Side-chain recognition between a nanobody and a HicB-like antitoxin

The target is a HicB-like antitoxin domain-containing protein, with the sequence: MSRYSMIIQWSDEDQLFLVTIPEFSDRVIMPCTHGKTREDAIRSGEEVIEMYLEAWQAEGESIPEPSTLQIA

The starting binder is a nanobody (VHH), with the sequence: EVQLVESGGGLVQAGGSLRLSCAASGFTFSDYPMGWYRQAPGKQRVVVAGIFLSGVTNYPDSVKGRFTISRDNAKNTVYLQMNSLKPEDTAVYYCAKGYGPSDSSYHWGQGTQVTVSS

Backbone model:
């Protein structure tokens, strides 16, 4: 289970929910995936997270740290 | 075979502008997000602009308001308009193809050098 964030926003132009993973935004072009429903977008986002983590580990690259909510 | 060819780099004075172009081939261009990365000496490669299929864009705060990414799906070309350039923008700029429906790997061009003098 990953602790990375997802931002899911509707795009009228694409007629899709677009997915951004903020912790990956320096390394991966955003939005990085999408879905026709919110549920599909979440599932696709999980798949993208796993794919990049596997690729980065296989290449010996650093892994972005998950963001932690801060209590004010 | 995916090919990405960047052009438009060069030497420019601070406050100036440059427009980079990237000609893409070997994939269905309109199905993929595109973007620009840069790498300065001694630093890691970072994203400076992203554009989704129909034109939704994303920029880090360091370039927001100064850089504009656009795409022309009819010409298989992505552009980066860079305004108000600063010396810290000096880097090699790479065009990149993002994750898509049939290809889960990134592809990078050879890069184009941008040098901003004070």
């Amino acid at each position: 289970m990953s602790r990375y964030s997802m931002i899911i926003q509707w795009s009228d132009e694409d007629q899709l929910f677009l997915v951004t993973i903020p912790e990956f935004s320096d390394r991966v072009i955003m939005p990085c995936t999408h879905g026709k429903t919110r549920e599909d977008a979440i599932r696709s986002g999980e798949e993208v997270i796993e794919m990049y983590l596997e690729a980065w580990q296989a290449e010996g690259e650093s892994i972005p740290e998950p963001s932690t909510l801060q209590i004010a | 075979e995916v090919q990405l060819v960047e052009s438009g780099g060069g030497l420019v004075q601070a406050g100036g502008s440059l427009r980079l172009s990237c000609a893409a081939s070997g994939f269905t261009f309109s199905d993929y997000p595109m973007g620009w990365y840069r790498q300065a000496p001694g630093k890691q490669r970072v994203v400076v602009a992203g554009i989704f299929l129909s034109g939704v864009t994303n920029y880090p705060d360091s370039v927001k308001g100064r850089f504009t990414i656009s795409r022309d799906n009819a010409k298989n070309t992505v552009y980066l308009q860079m305004n108000s350039l600063k010396p810290e923008d000096t880097a090699v700029y790479y065009c990149a193809k993002g994750y898509g429906p049939s290809d889960s790997s990134y592809h990078w061009g050879q890069g184009t050098q941008v040098t901003v003098s004070s």

All structures and binding effects described here are computed, and would need experiments to confirm them. Residues are numbered sequentially along each chain, without an antibody numbering scheme.

The site centres on a hydrophobic target loop running from Val28 to Pro31. From the binder's framework, Tyr37 hydrogen-bonds to the backbone of target Arg27 and Ile29, while Val47 lies against target Asp26, Arg27 and Val28 and shares a backbone hydrogen bond with Asp26. In the binder's CDR2 loop, Phe52 meets target Asp14, Leu18, Pro31 and His34, Val56 covers target Leu18 and Pro31, and Asn58 rests on target Met30. Binder Ser54 faces the target's acidic pair, Glu13 and Asp14. From CDR3, Tyr99 reaches target Val48 and Met51, and Tyr106 reaches target Tyr52. Each step mutates the best design so far, called the incumbent, and is compared with it.

The first step is Ser54→Arg + Tyr106→Val, after which predicted binding is better than that of the starting design. Binder Arg54 gives up a hydrogen bond that serine makes to target Asp14, but keeps the backbone one and lies along both Glu13 and Asp14. Binder Val106 only grazes target Tyr52. A positive charge beside an acidic pair plausibly helps, although the mutations cannot be credited separately. Both are carried forward.

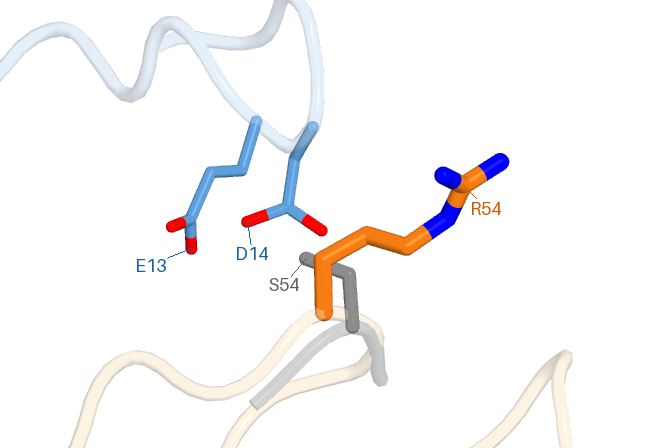
Binder Ser54→Arg beside target Glu13 and Asp14, with the old side chain in gray, the new one in orange and the target's residues in blue. Throughout, dashed lines are the polar contacts of just the one model drawn; the text follows the consensus of the predictions, so the two can differ.

Against the target, the Arg54→Tyr + Ala96→Val form is predicted to perform worse than the incumbent. Binder Tyr54 preserves the contacts with the target's acidic pair, Val96 remains at the fringe of target Ile29, and binder Pro33 gains contact with that isoleucine. The contacts alone do not explain the decline, though the lost positive charge might. The incumbent stays.

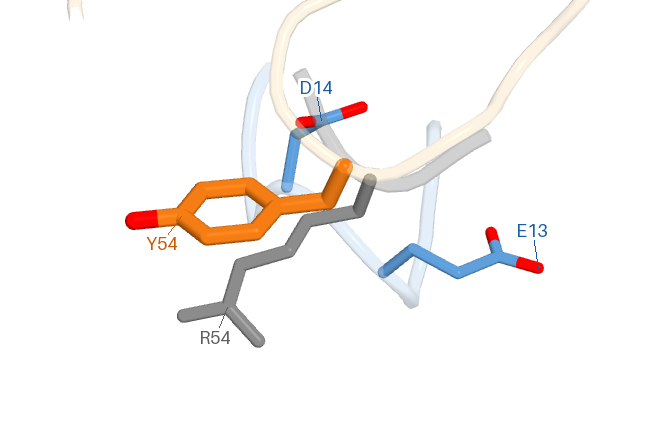
Binder Arg54→Tyr beside target Glu13 and Asp14.

Introduced into the incumbent, Leu53→Lys + Arg54→Trp is a large setback for predicted binding. In the incumbent, Leu53 hardly reaches target Asp14 and Arg54 lies along the acidic pair; the variant cannot be placed reliably on the target. A lysine next door apparently does not make up for exchanging arginine for a bulky neutral ring.

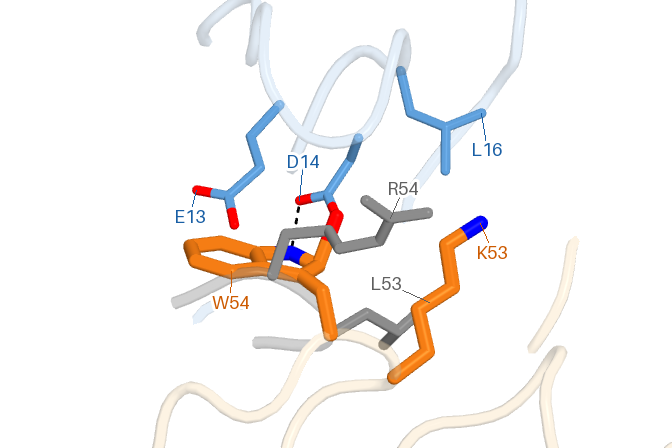
Binder Leu53→Lys + Arg54→Trp with target Glu13, Asp14 and Leu16.

With Val56→Met + Asn58→Trp, modelled binding worsens sharply. Binder Val56 and Asn58 are compact residues seated against target Leu18, Pro31 and Met30. Enlarging both may crowd this surface, but no dependable bound structure emerges to show it.

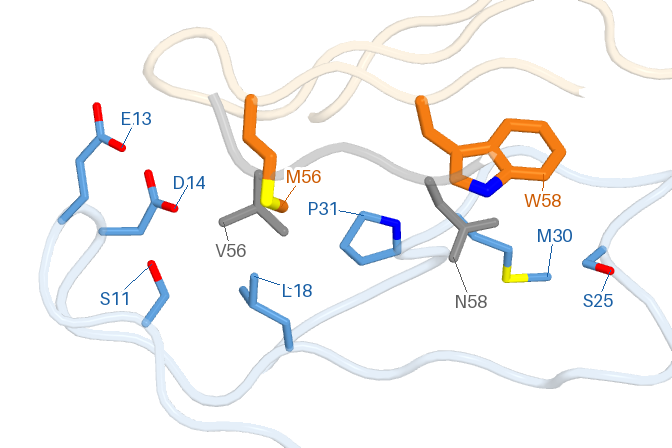
Binder Val56→Met + Asn58→Trp near target Leu18, Met30 and Pro31.

Predicted binding after Gly50→Ser + Arg54→Gly is worse than that of the incumbent. Binder Ser50 gains contact with target Ile29 and a hydrogen bond to the backbone of target Met30. Binder Gly54, however, retains only the backbone bond to target Asp14, while binder Val56 loses target Pro31 and binder Asn58 loses target Met30. The local gain seems to be outweighed by loosening along CDR2.

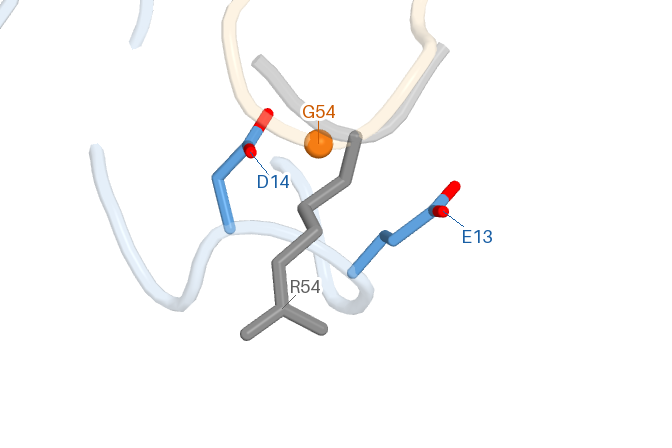
Binder Arg54→Gly beside target Glu13 and Asp14.

The Phe52→Leu + Asn58→Ser form is computed to perform far worse than the incumbent. Its placement is uncertain, so only the old contacts offer guidance. Binder Phe52 spans target Asp14, Leu18, Pro31 and His34, and binder Asn58 meets target Met30. Smaller side chains probably cover these surfaces less well.

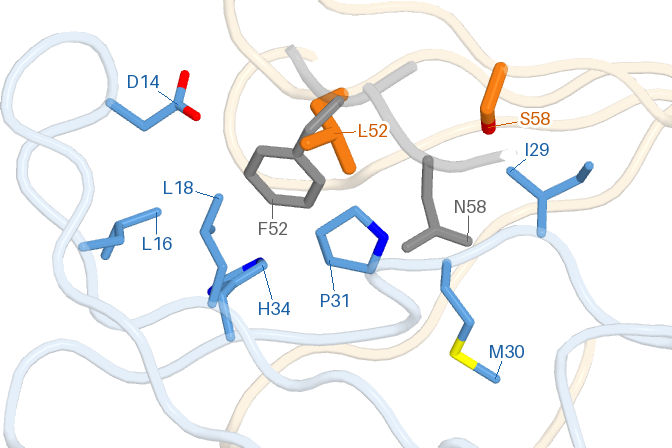
Binder Phe52→Leu + Asn58→Ser with target Leu18, Met30, Pro31 and His34.

The pair Asn58→Leu + Ala96→Trp is a severe setback for expected binding, and yields no trustworthy complex. Leucine removes the binder's amide beside target Met30, and tryptophan puts a large ring where alanine just brushes target Ile29. Lost polarity or added bulk could each be responsible.

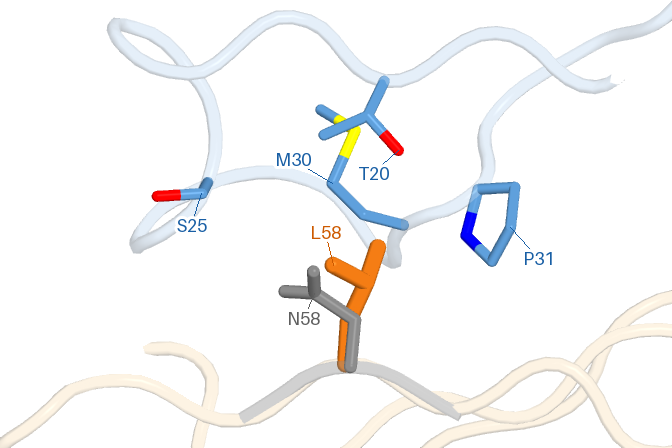
Binder Asn58→Leu near target Ser25, Met30 and Pro31, with the variant laid onto the earlier design's pose.

For Phe52→Leu + Tyr99→Gly, the prediction is that binding worsens greatly. The binder loses one ring from the patch around target Pro31 and another that, in the incumbent, lies against target Met51 and Tyr52. The new contacts cannot be assigned. Both variants containing Leu52 fare badly, although neither isolates it.

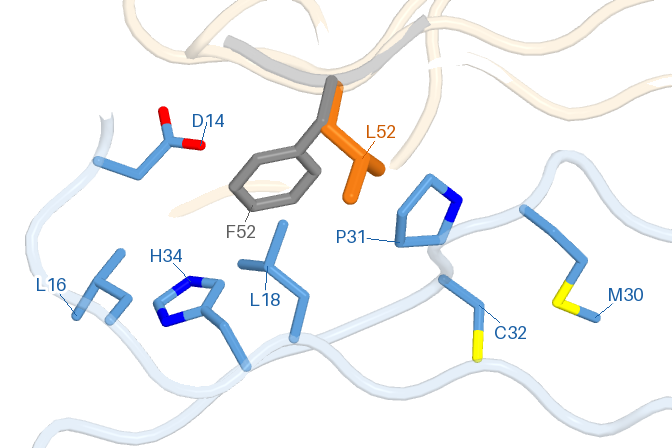
Binder Phe52→Leu near target Leu18, Pro31 and His34, superimposed on the earlier design's pose.

After Phe52→Tyr + Tyr99→Pro, predicted binding is better than that of the incumbent. Binder Tyr52 keeps an aromatic ring against target Leu18, Pro31 and His34, exchanges contact with Asp14 for Thr33, and adds a hydrogen bond to His34. Binder Pro99 makes only glancing contact with target Met51 and Tyr52. A ring with a polar tip appears well suited to a hydrophobic patch bordered by histidine, though proline may also contribute by stiffening CDR3. This variant becomes the incumbent.

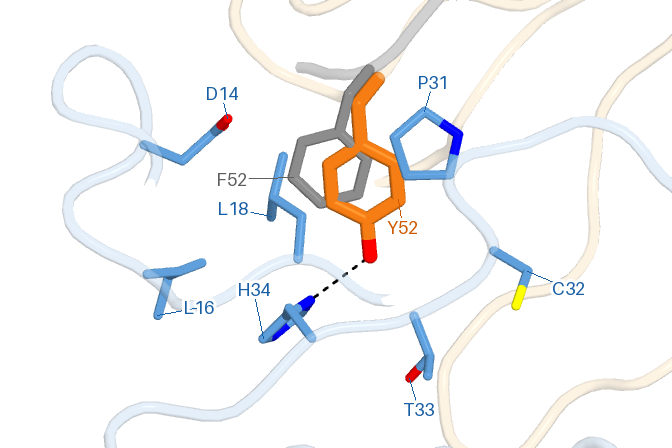
Binder Phe52→Tyr with target Leu18, Pro31, Thr33 and His34.

Against the target, the Tyr52→Phe + Val56→Thr form is expected to perform far worse than the incumbent, and it has no well-defined bound position. The binder loses the hydroxyl near target His34 and acquires one where valine meets target Leu18 and Pro31. Since earlier designs accommodate Phe52, suspicion falls on polarity at position 56, alone or combined with the reversal.

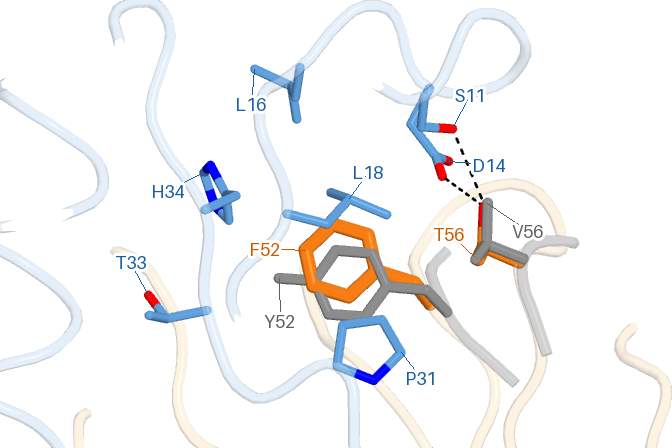
Binder Tyr52→Phe + Val56→Thr with target Leu18, Pro31 and His34.

Introduced into this binder, Gly50→Glu + Asn58→Phe is a major setback for modelled binding. Binder Gly50 sits at the edge of target Ile29 and Met30, where glutamate would bring bulk and charge to a hydrophobic loop. Phenylalanine would also enlarge the residue resting on target Met30. Crowding is plausible, but the variant's geometry is unresolved.

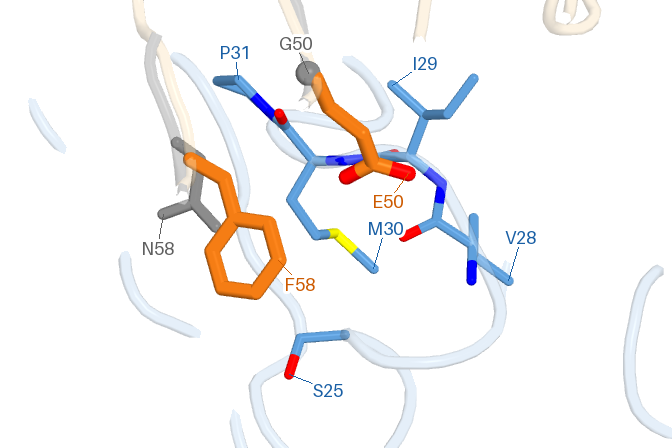
Binder Gly50→Glu + Asn58→Phe near target Ile29 and Met30, laid onto the earlier design's pose.

With Ile51→Ala + Arg54→Ile, computed binding falls steeply, and no reliable arrangement is found. Binder Ile51 scarcely meets target Ile29 and Met30, so it may serve mainly to support CDR2. Alanine could weaken that support just as Ile54 removes the charge facing the target's acidic pair.

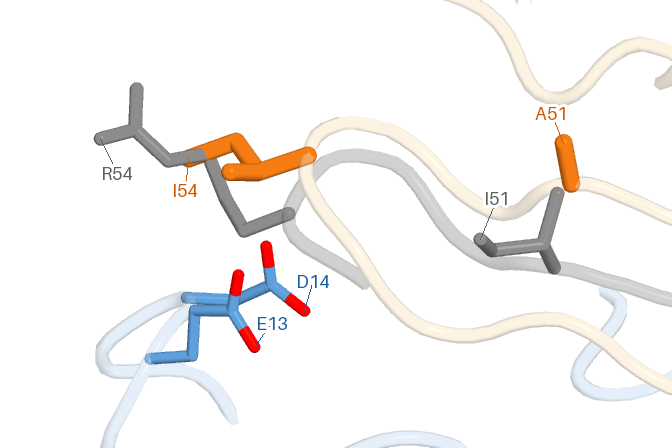
Binder Ile51→Ala + Arg54→Ile with target Glu13 and Asp14.

Binding after Gly35→Glu + Gly98→Asp is predicted to be far worse than that of the incumbent. Both binder glycines lie just within reach of target Ile29. The variant gives no credible complex, but carboxylates are costly to bury beside a hydrocarbon side chain, and replacing glycine may also strain the backbone.

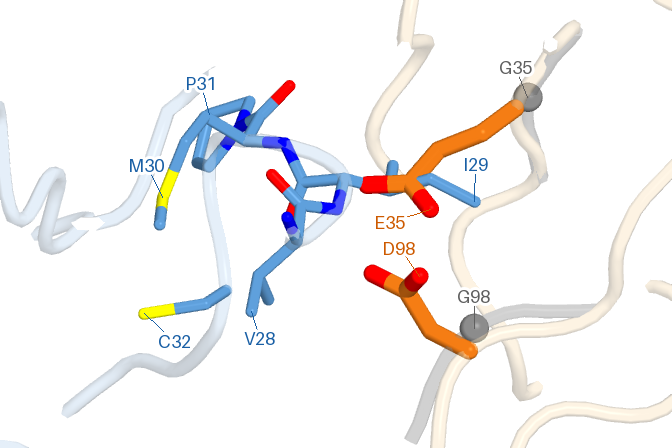
Binder Gly35→Glu + Gly98→Asp around target Val28, Ile29 and Met30, superimposed on the earlier design's pose.

The Ile51→Met + Tyr52→Asp form is modelled as performing far worse than the incumbent, with no settled position on the target. Aspartate removes the binder's ring from target Leu18, Pro31, Thr33 and His34, and might be repelled by nearby target Asp14. The part played by the binder's new methionine cannot be separated.

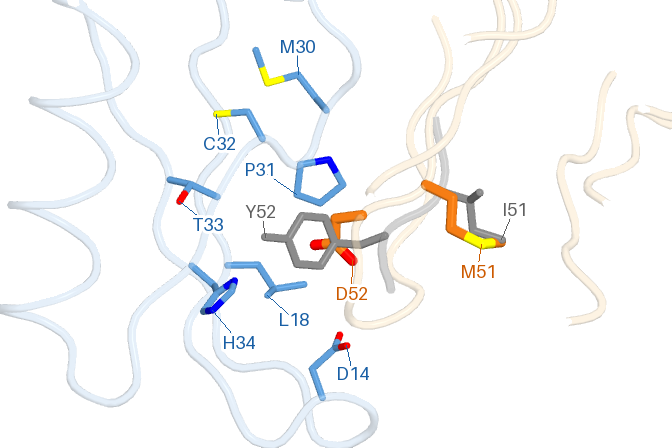
Binder Ile51→Met + Tyr52→Asp near target Asp14, Leu18, Pro31 and His34, laid onto the earlier design's pose.

Introduced into the incumbent, Pro99→Met + Ser102→Gly is an improvement for predicted binding. Binder Met99 settles against target Met51 and Tyr52, which proline only skims, and a flexible hydrophobic chain plausibly suits this helical surface. Binder Val106 also gains contact with target Tyr52, and binder Tyr37 with target Arg27. Position 102 has no lasting target contact before or after, though glycine could help the loop adjust. Both mutations pass into the new incumbent.

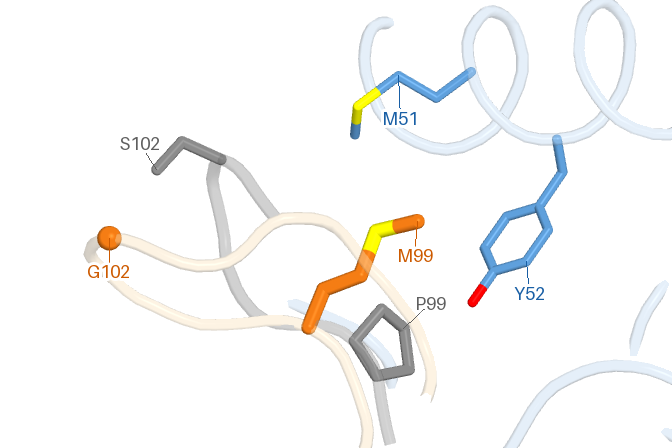
Binder Pro99→Met + Ser102→Gly with target Met51 and Tyr52.

For Pro33→Tyr + Val56→Lys, expected binding worsens greatly, and the bound arrangement is uncertain. Tyrosine adds bulk where binder Pro33 lightly touches target Ile29 and Pro31. Lysine puts a charge where valine covers target Leu18 and Pro31, probably a poor match for that nonpolar surface.

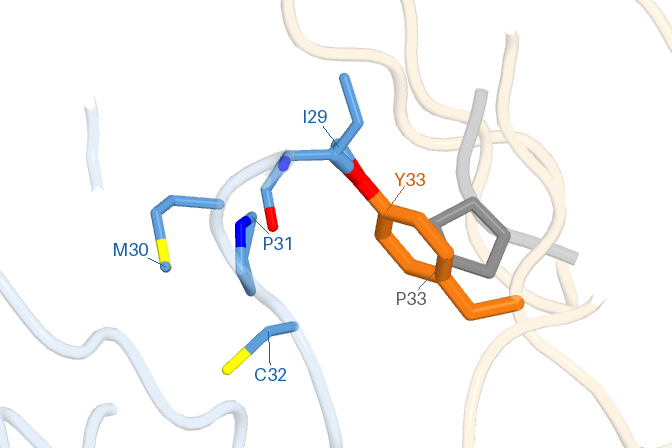
Binder Pro33→Tyr near target Ile29, Met30 and Pro31.

Predicted binding after Met34→Ile + Ile51→Tyr is far worse than that of the incumbent. Both binder positions remain marginal to target Ile29, and binder Leu53 even gains contact with target Asp14. The contacts do not account for the loss, which may arise within the nanobody's own packing.

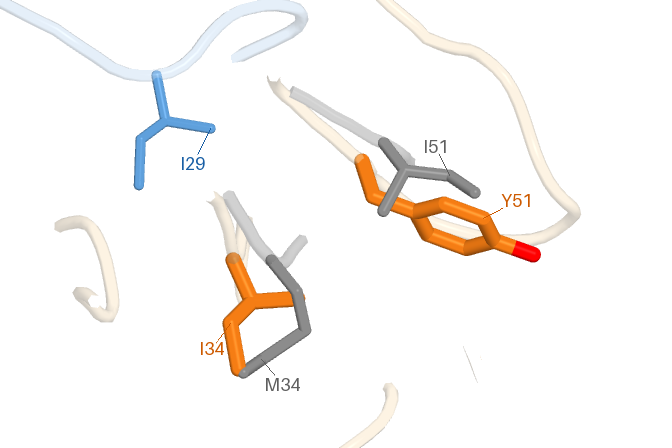
Binder Met34→Ile + Ile51→Tyr with target Ile29.

Against the target, the Ile51→Tyr + Arg54→Leu form is computed to perform far worse than the incumbent, and cannot be positioned with confidence. It repeats the bulky substitution at binder position 51, and leucine offers no counterpart to the charges of target Glu13 and Asp14. Either change could contribute.

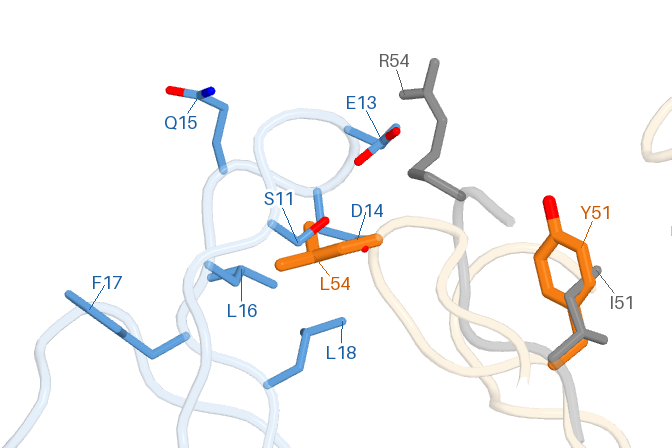
Binder Ile51→Tyr + Arg54→Leu near target Glu13, Asp14 and Leu18, superimposed on the earlier design's pose.

The pair Arg54→Gly + Met99→Pro is a setback for predicted binding. Binder Gly54 keeps the backbone hydrogen bond to target Asp14 but loses arginine's packing against the acidic pair. Binder Pro99 here maintains contact with target Met51 and Tyr52. The visible loss is therefore at position 54, although the step does not isolate it, and the incumbent stands.

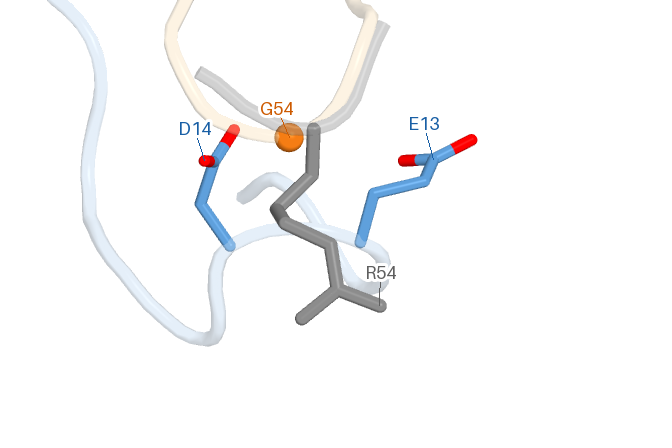
Binder Arg54→Gly beside target Glu13 and Asp14.

The best design overall differs from the start by Phe52→Tyr + Ser54→Arg + Tyr99→Met + Ser102→Gly + Tyr106→Val. Its predicted binding is far better than that of the start, and its interface is modelled with confidence.

Its sequence is: EVQLVESGGGLVQAGGSLRLSCAASGFTFSDYPMGWYRQAPGKQRVVVAGIYLRGVTNYPDSVKGRFTISRDNAKNTVYLQMNSLKPEDTAVYYCAKGMGPGDSSVHWGQGTQVTVSS

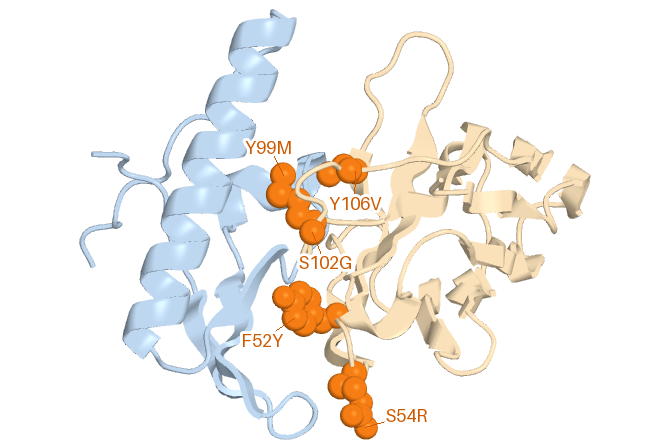
The whole final complex, with the target in pale blue, the binder in pale orange and the side chains that differ from the start as orange spheres.

The predictions favor a binder that holds the target's Asp26 to Ile29 stretch through framework Tyr37 and Val47, combining backbone hydrogen bonds with hydrophobic contact; neither position is varied here. In CDR2 they favor tyrosine at 52, covering target Leu18 and Pro31 to His34 and hydrogen-bonding to the histidine, and arginine at 54, facing target Glu13 and Asp14. Compact, nonpolar Val56 and modestly sized Asn58 complete that side of the binder. In CDR3, flexible, hydrophobic Met99 and the smaller Ser104 and Val106 share the surface of target Met51 and Tyr52.

Because the mutations come in pairs, the cautions are inferences. The predictions disfavor removing the binder's ring at 52 or its positive charge at 54, placing polar or long side chains at 56, and replacing Asn58 or Ile51. They also favor keeping binder positions 33, 35, 50, 96 and 98 small and uncharged, leaving room for the target's hydrophobic loop around Ile29.